User: The target is NIF system FeS cluster assembly NifU N-terminal domain-containing protein, from Verrucomicrobiota.

Target sequence: MNPDIQQLYKQTLLAHSKQPLNNHALPDAPHATLRNPLCGDEITVYQKTNDDGSKQITFTAQACTICLASASMMTQHLATLPTPEAQTFADSLVSIFQNAKKPNTQTPDLETLPGDLASLTGVLAFPSRIRCATLPFEAYLKL

Starting nanobody, numbered sequentially: DVQLQASGGGSVQAGGSLRLSCVASQNIFRISAAGWYRQVPGSQRERVALIFYGLTEYAGSVEGRFTISRDNAKNSIYLQMNNLKPEDSAVYYCRALTSRTYWGQGTQVTVSS

Structure prediction before any mutation:
Amino acid sequence: MNPDIQQLYKQTLLAHSKQPLNNHALPDAPHATLRNPLCGDEITVYQKTNDDGSKQITFTAQACTICLASASMMTQHLATLPTPEAQTFADSLVSIFQNAKKPNTQTPDLETLPGDLASLTGVLAFPSRIRCATLPFEAYLKL
Amino acid sequence: DVQLQASGGGSVQAGGSLRLSCVASQNIFRISAAGWYRQVPGSQRERVALIFYGLTEYAGSVEGRFTISRDNAKNSIYLQMNNLKPEDSAVYYCRALTSRTYWGQGTQVTVSS
Repeated sequence: MNPDIQQLYKQTLLAHSKQPLNNHALPDAPHATLRNPLCGDEITVYQKTNDDGSKQITFTAQACTICLASASMMTQHLATLPTPEAQTFADSLVSIFQNAKKPNTQTPDLETLPGDLASLTGVLAFPSRIRCATLPFEAYLKL
Repeated sequence: DVQLQASGGGSVQAGGSLRLSCVASQNIFRISAAGWYRQVPGSQRERVALIFYGLTEYAGSVEGRFTISRDNAKNSIYLQMNNLKPEDSAVYYCRALTSRTYWGQGTQVTVSS
């Protein structure tokens, strides 16, 4: 609960929401669309495997700031993983976010989530916003 | 498939400590959430602790006494159980949290008064 870390997380989340990475369609790529009927957020996630074996993950969305930031960071992180590992990571993130009752991070230097995704830990304090954070990962799992 | 194996159970007096280990056959804990559960005969499994990277969550009955940790180099998670009470007696199971459920074989913990 370090105030300097909380401020960094807020700035990271805001930056991703203002200029989301990989925010474009891949028309010929496999894709999946998911809507949150409670808030109206909708996201489409695309994944393309390049000839060299690397992969590209992109999205388009009509969604809140948290969902846009989450999608941006998701595309960046999951592209670094082989697809089975990306699926496992997404499954785990969705499971812990949607089922966590009282997350505990006692050391301010401990990495809570990899890279910029750590900025999503603040969402756990707001139950109504959890689905905004998980929706992009849920859509990825439907690919 | 990933196999999980829990160990470290045993009998201790109340107030004692035990450390449970769960070893995965592959490096699953590096990228997945994982947890410890416990079960007494005739009851459903109870979630005890979860870990995902640096995020941890504990059942209220064990908070402050139990610590979950992860060692990616050994493909393992652990549960350090301090100040054990008779009500902590159960079979303890480990699990990787994915859409497919991965359960380890259980290890018995018995705490006598």

Advisor: Every effect here rests on a model's assessment of a predicted complex, so structures and outcomes alike are computed, not measured.

User: What does p.Ala33Ser + p.Gly54Leu do to the nanobody?

Advisor: Predicted affinity decreases sharply. In the parent, Ala33 in CDR1 touches the target's Ser92 and hydrogen-bonds to it through its backbone, while Gly54 in CDR2 forms backbone hydrogen bonds with the target's Glu111 and Thr112. The variant has no reliable pose. Leucine may crowd that close backbone pairing, but this step cannot separate the edits.

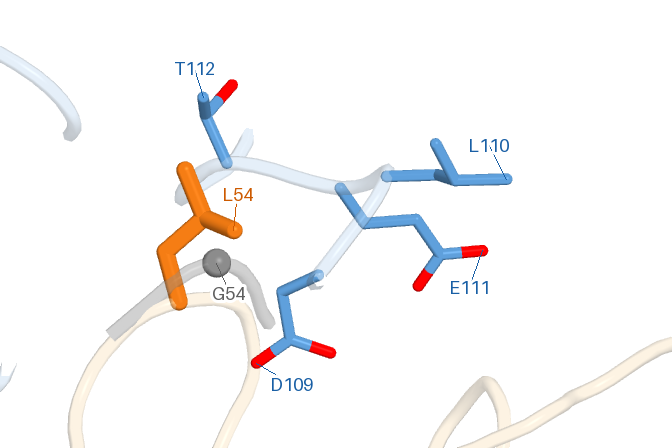
The p.Gly54Leu edit near target residues Leu110, Glu111 and Thr112, with the old side chain gray, the new one orange and the target's residues blue. Dashes in these pictures mark polar contacts in a single prediction; some don't hold up in repeat predictions, and the text doesn't count them.

User: What about p.Phe52Asn + p.Leu97Tyr?

Advisor: The pair is predicted to bind much worse. The parent's Phe52 in CDR2 lies against the target's Phe89, Ser92, Leu93, Ile96 and Leu113, and its Leu97 in CDR3 makes a backbone hydrogen bond to Ser92. No dependable placement emerges for the variant. Small, polar asparagine seems a poor match for that largely hydrophobic patch, though the tyrosine may also contribute.

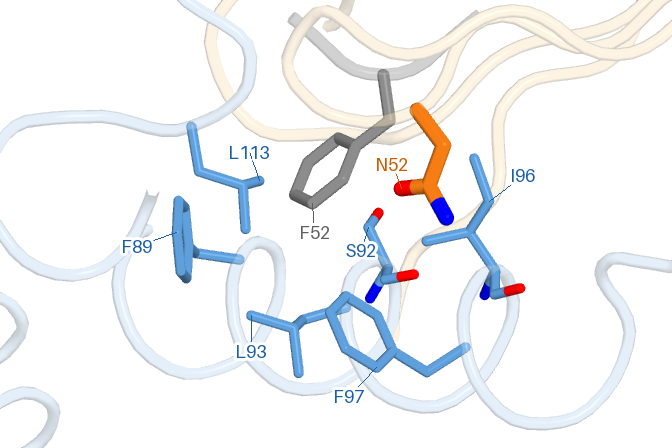
The p.Phe52Asn edit, overlaid on the parent's pose, beside target residues Phe89, Leu93, Ile96 and Leu113.

User: How does p.Ile31Pro + p.Tyr53Phe fare?

Advisor: It is expected to hurt badly. The parent's Ile31 in CDR1 rests on the target's Glu85 and Thr88, and Tyr53 in CDR2 on the target's Phe89 and Pro114. Proline restricts the backbone and phenylalanine lacks the hydroxyl; with both, the model cannot place the nanobody with confidence.

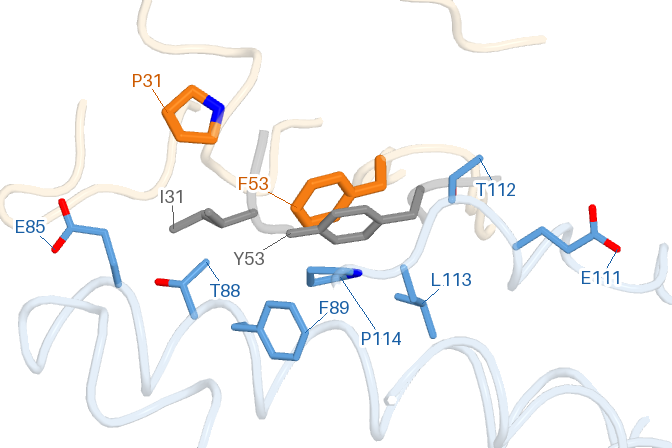
The p.Ile31Pro + p.Tyr53Phe edits with target residues Glu85, Thr88, Phe89 and Pro114.

User: And p.Tyr53Arg + p.Leu97Val?

Advisor: This is computed to be highly unfavorable. A flexible, charged side chain replaces the ring that meets the target's Phe89 and Pro114, and the nanobody residue whose backbone bonds to Ser92 gets shorter. The resulting pose is uncertain, and either edit could be responsible.

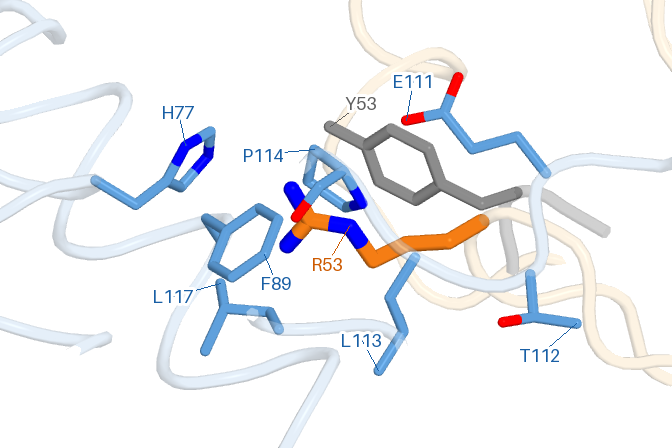
The p.Tyr53Arg edit, superposed on the parent's pose, near target residues Phe89, Leu113 and Pro114.

User: What happens with p.Tyr53Phe alone?

Advisor: It is predicted to weaken binding greatly. Phenylalanine could in principle lie against the target's Phe89 and Pro114 as tyrosine does, yet no trustworthy pose is found. That points to the hydroxyl, although the parent's contacts show no hydrogen bond to explain its role.

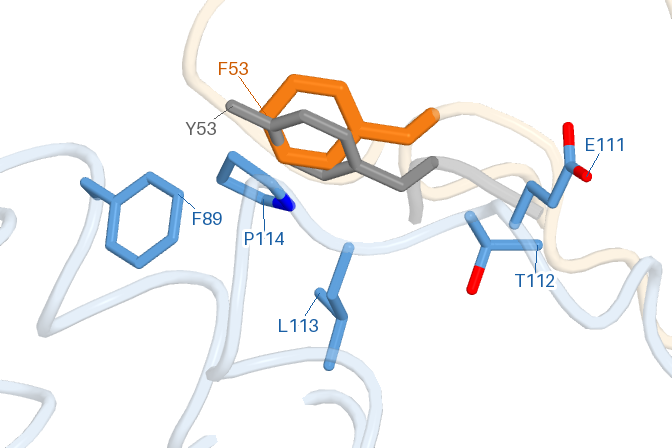
The p.Tyr53Phe edit beside target residues Phe89 and Pro114.

User: What does p.Tyr53Met give?

Advisor: A large decrease in predicted affinity. Methionine offers the target's Phe89 and Pro114 a hydrophobic partner with neither ring nor hydroxyl, and the complex becomes uncertain. Hydrophobicity alone appears insufficient here.

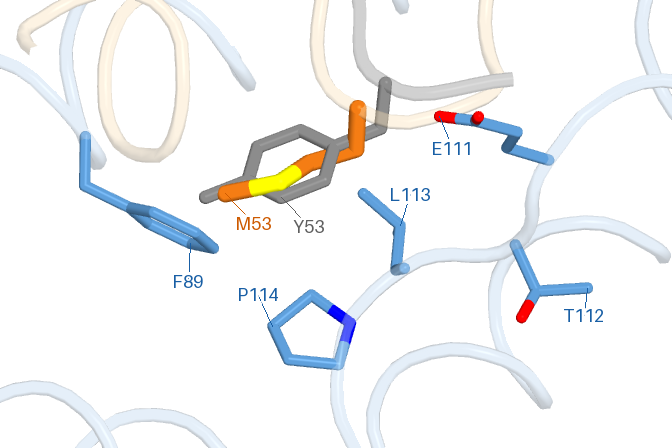
The p.Tyr53Met edit with target residues Phe89, Leu113 and Pro114.

User: How about p.Gly54Pro?

Advisor: The nanobody is predicted to bind far worse. The parent's Gly54 pairs with the backbone of the target's Glu111 and Thr112, whereas the variant has no convincing pose. Proline lacks an amide hydrogen and cannot adopt many of glycine's conformations, either of which could disrupt the pairing.

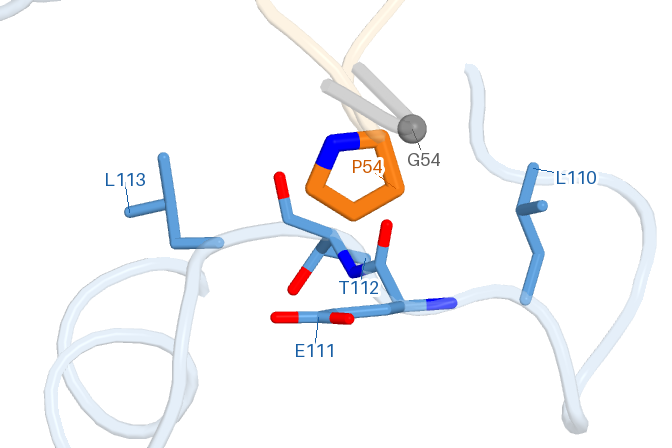
The p.Gly54Pro edit, laid onto the parent's pose, next to target residues Glu111 and Thr112.

User: And p.Gly54Glu at the same position?

Advisor: This too is expected to hurt severely. Glutamate keeps the amide hydrogen, but the model still finds no reliable replacement for the pose that pairs with the target's Glu111 and Thr112. Charge repulsion is possible, though a need for glycine's small size or flexibility would fit the leucine and proline variants as well.

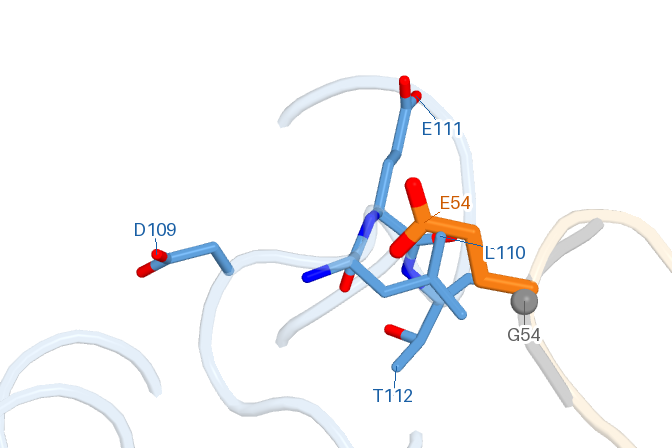
The p.Gly54Glu edit, overlaid on the parent's pose, near target residues Asp109, Glu111 and Thr112.

User: What is the effect of p.Ile31Pro by itself?

Advisor: It is computed to be strongly unfavorable. The isoleucine that leans on the target's Glu85 and Thr88 is gone, and the nanobody cannot be placed reliably. Lost packing or a distorted CDR1 could account for that.

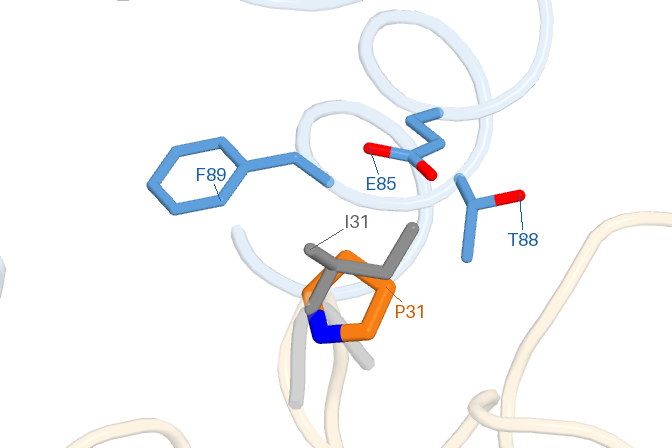
The p.Ile31Pro edit, set on the parent's pose, with target residues Glu85, Thr88 and Phe89.

User: And p.Leu97Val by itself?

Advisor: Predicted affinity decreases, and the pose is again uncertain. The parent's Leu97 bonds to the target's Ser92 through its backbone, which valine also has, so the contacts do not explain the result. Branching closer to the backbone might alter the shape of CDR3.

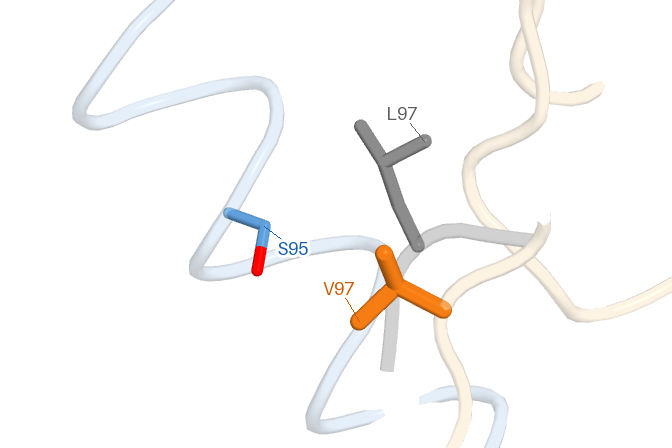
The p.Leu97Val edit, superposed on the parent's pose, near the target's Ser95.

User: What comes of p.Ala33Ser + p.Glu57Leu?

Advisor: The pair is predicted to strengthen binding and becomes the parent. In CDR2, Glu57 touches the target's Ala100 and hydrogen-bonds to the backbone of Lys101; Leu57 instead lies against the target's Asn99. Ser33 only grazes the target's Ser92, without alanine's backbone bond.

Elsewhere, the nanobody's Arg30 loses its salt bridge with Glu85, and Ile31 leaves Glu85 and Thr88. In CDR3, Thr98 gains a backbone hydrogen bond to the target's Thr88, and Ser99 meets the target's Pro84. Leucine may suit its site by burying nonpolar surface without a charge, but neither edit can be credited alone.

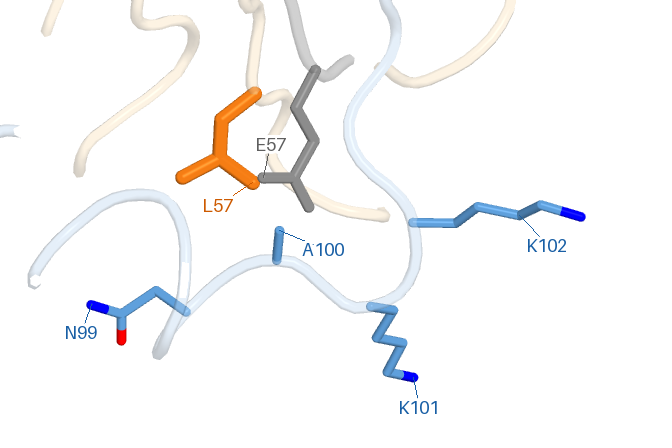
The p.Glu57Leu edit beside target residues Asn99, Ala100 and Lys101.

User: On that parent, what does p.Ile51Asp + p.Leu97Pro do?

Advisor: It is predicted to weaken binding. Ile51 in CDR2 brushes the target's Thr107 and Leu110, while Asp51 keeps no stable contact. Pro97 rests on the target's Thr88, as Leu97 now does. The pose shifts: framework Arg47 gains a salt bridge to the target's Asp91 and a hydrogen bond to Ser95, and the nanobody's Leu50 reaches Ser92. However, the nanobody's Gly54 loses its bond to Thr112, Leu55 leaves Leu113, and Thr98 releases Thr88. The new contacts apparently do not make up for these losses.

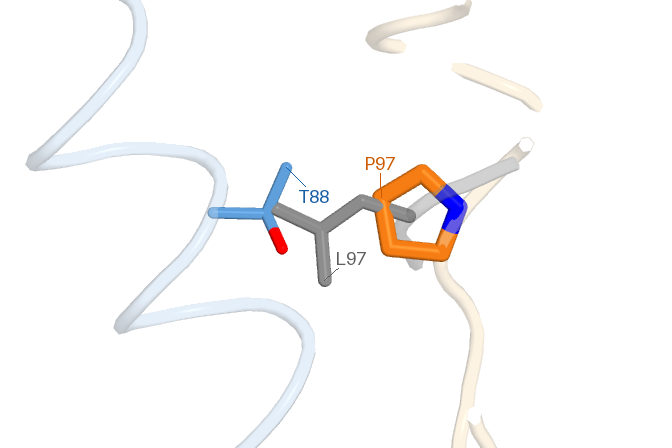
The p.Leu97Pro edit near the target's Thr88, with the old binder laid onto the new pose.

User: How does p.Leu97Phe compare?

Advisor: Predicted affinity decreases steeply. Where leucine meets the target's Thr88, phenylalanine lies against Asp91 and makes a backbone hydrogen bond to Ser92. The nanobody's Ile31 returns to Glu85, and Ser33 touches and bonds to Ser92, but Thr98 and Ser99 lose the target's Thr88 and Pro84. The larger ring seems to displace CDR3, and regaining CDR1 contacts does not compensate.

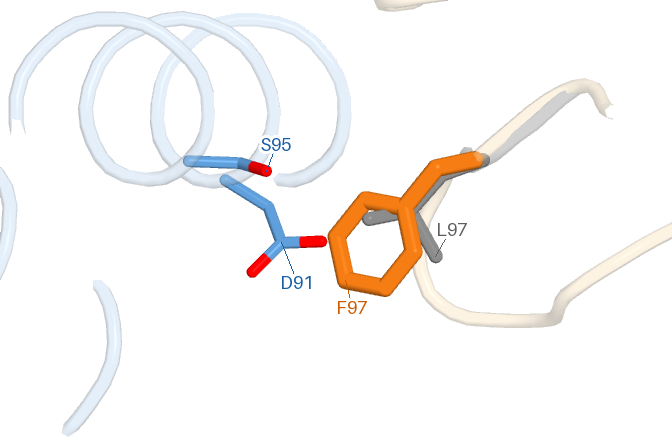
The p.Leu97Phe edit by target residues Asp91 and Ser95, with the old binder superposed on the new pose.

User: What about p.Tyr53Phe + p.Thr56Ser?

Advisor: This variant is predicted to bind much worse. The parent's Tyr53 contacts the target's Phe89, Leu113 and Pro114, while Thr56 in CDR2 only skims the target's Asn104, Thr105 and Thr107. No credible pose remains. Given its earlier result alone, p.Tyr53Phe may be enough to explain this, leaving serine's effect unknown.

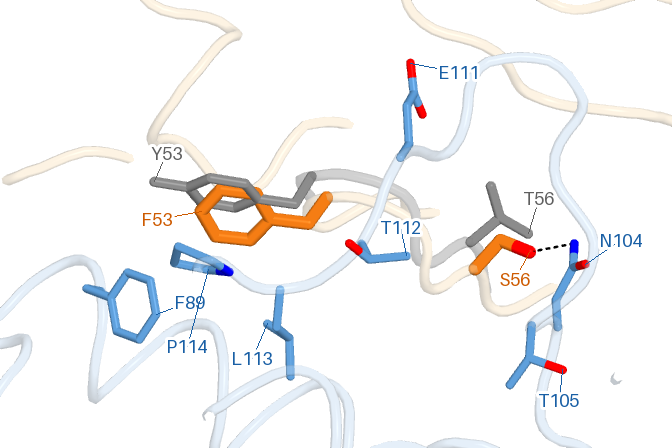
The p.Tyr53Phe + p.Thr56Ser edits with target residues Phe89, Asn104, Thr105 and Pro114.

User: What happens with p.Ser99Gly?

Advisor: Predicted affinity increases greatly, and this design becomes the parent. The nanobody's Ser99 rests on the target's Pro84; Gly99 instead makes a backbone hydrogen bond to the target's Thr88, while neighboring Thr98 gives up its own. Glycine's flexibility and lack of a side chain probably let CDR3 settle more comfortably against this helix.

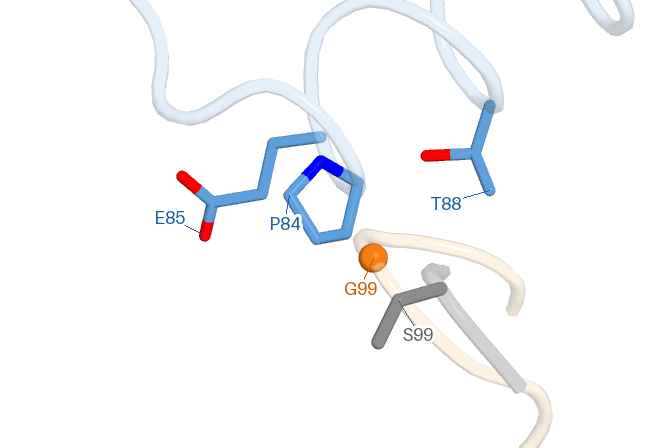
The p.Ser99Gly edit near target residues Pro84, Glu85 and Thr88.

User: And p.Phe52Met + p.Gly54His?

Advisor: Together they are expected to hurt a great deal. Methionine removes the ring from the target's patch around Phe89, Leu93, Ile96 and Leu113, and histidine adds bulk where the nanobody's backbone pairs with Glu111 and Thr112. The model settles on no reliable pose. This fits the earlier Gly54 results, so it says little about methionine itself.

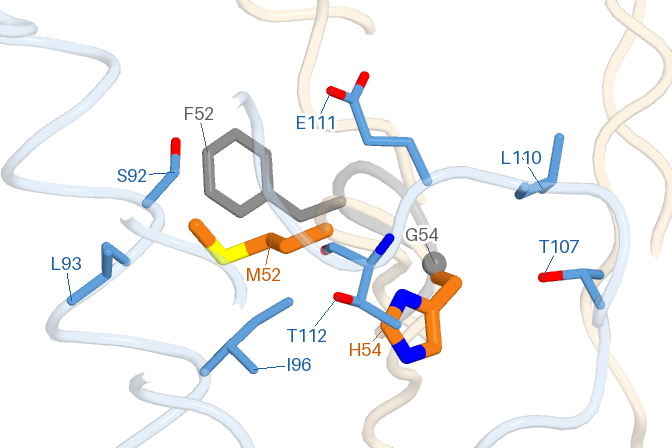
The p.Phe52Met + p.Gly54His edits, overlaid on the parent's pose, with target residues Leu93, Ile96, Glu111 and Thr112.

User: How does p.Leu97Met + p.Gly99Pro turn out?

Advisor: It is computed to be very unfavorable. Met97 makes only glancing contact with the target's Thr88, where leucine sits firmly. Pro99 touches the target's Pro84 and lacks glycine's backbone bond to Thr88. Both edits loosen contact with that threonine, a plausible cause, but their shares are unknown.

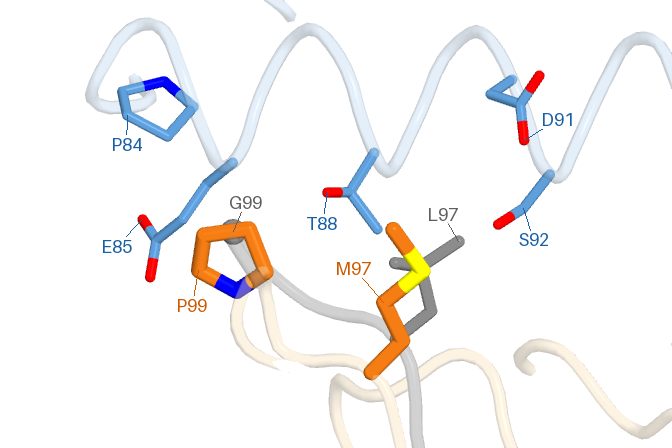
The p.Leu97Met + p.Gly99Pro edits beside target residues Pro84, Thr88 and Asp91.

User: What does p.Tyr53Phe do on this parent?

Advisor: It is predicted to weaken binding substantially. Phenylalanine contacts the target's Phe89, Glu111, Leu113 and Pro114 just as tyrosine does, and the nanobody's Ser33 even gains a hydrogen bond to Ser92. The contacts do not explain the loss, but the hydroxyl again appears to matter.

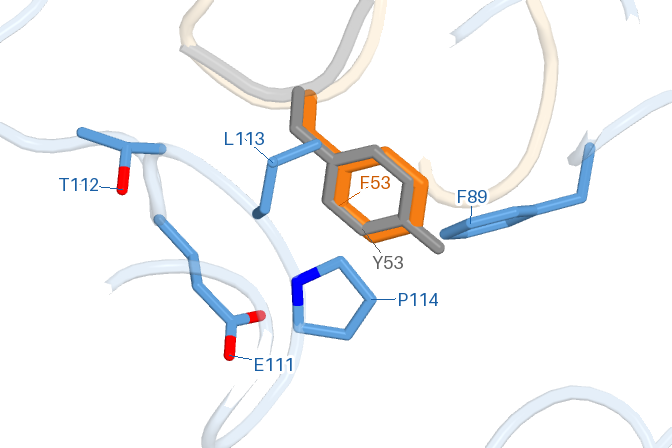
The p.Tyr53Phe edit among target residues Phe89, Glu111, Leu113 and Pro114.

User: Which design is best overall?

Advisor: The one carrying p.Ala33Ser + p.Glu57Leu + p.Ser99Gly. It has a confidently modelled interface and is predicted to bind far better than the starting nanobody.

Its sequence is: DVQLQASGGGSVQAGGSLRLSCVASQNIFRISSAGWYRQVPGSQRERVALIFYGLTLYAGSVEGRFTISRDNAKNSIYLQMNNLKPEDSAVYYCRALTGRTYWGQGTQVTVSS

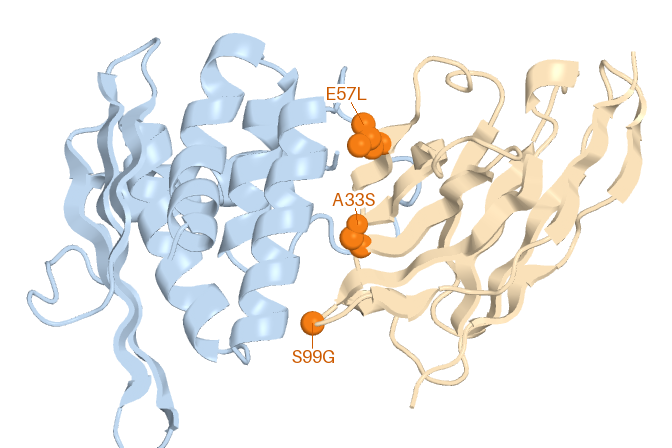
The whole final complex, with the target pale blue, the binder pale orange and side chains that differ from the start as orange spheres.

User: What does this target want from a binder?

Advisor: The predictions favor an interface carried by CDR2. The nanobody's aromatic Phe52 covers the target's Phe89, Leu93, Ile96 and Leu113, though it is never edited alone. Position 53 favors tyrosine, hydroxyl included, and position 54 favors glycine for backbone pairing with the target's Glu111 and Thr112. The nanobody's Leu55 adds nonpolar contact with Ile96 and Leu113, Thr56 hydrogen-bonds to Asn104, and Leu57, introduced together with Ser33, lies against the target's Ile96, Asn99 and Ala100.

In CDR3, the predictions favor leucine at 97 and glycine at 99, both engaging the target's Thr88. They argue against replacing Tyr53, adding a side chain at 54, putting valine or phenylalanine at 97, or placing proline at 31. New contacts, even a salt bridge, are not expected to help when they cost the CDR2 pairing or the hold on Thr88.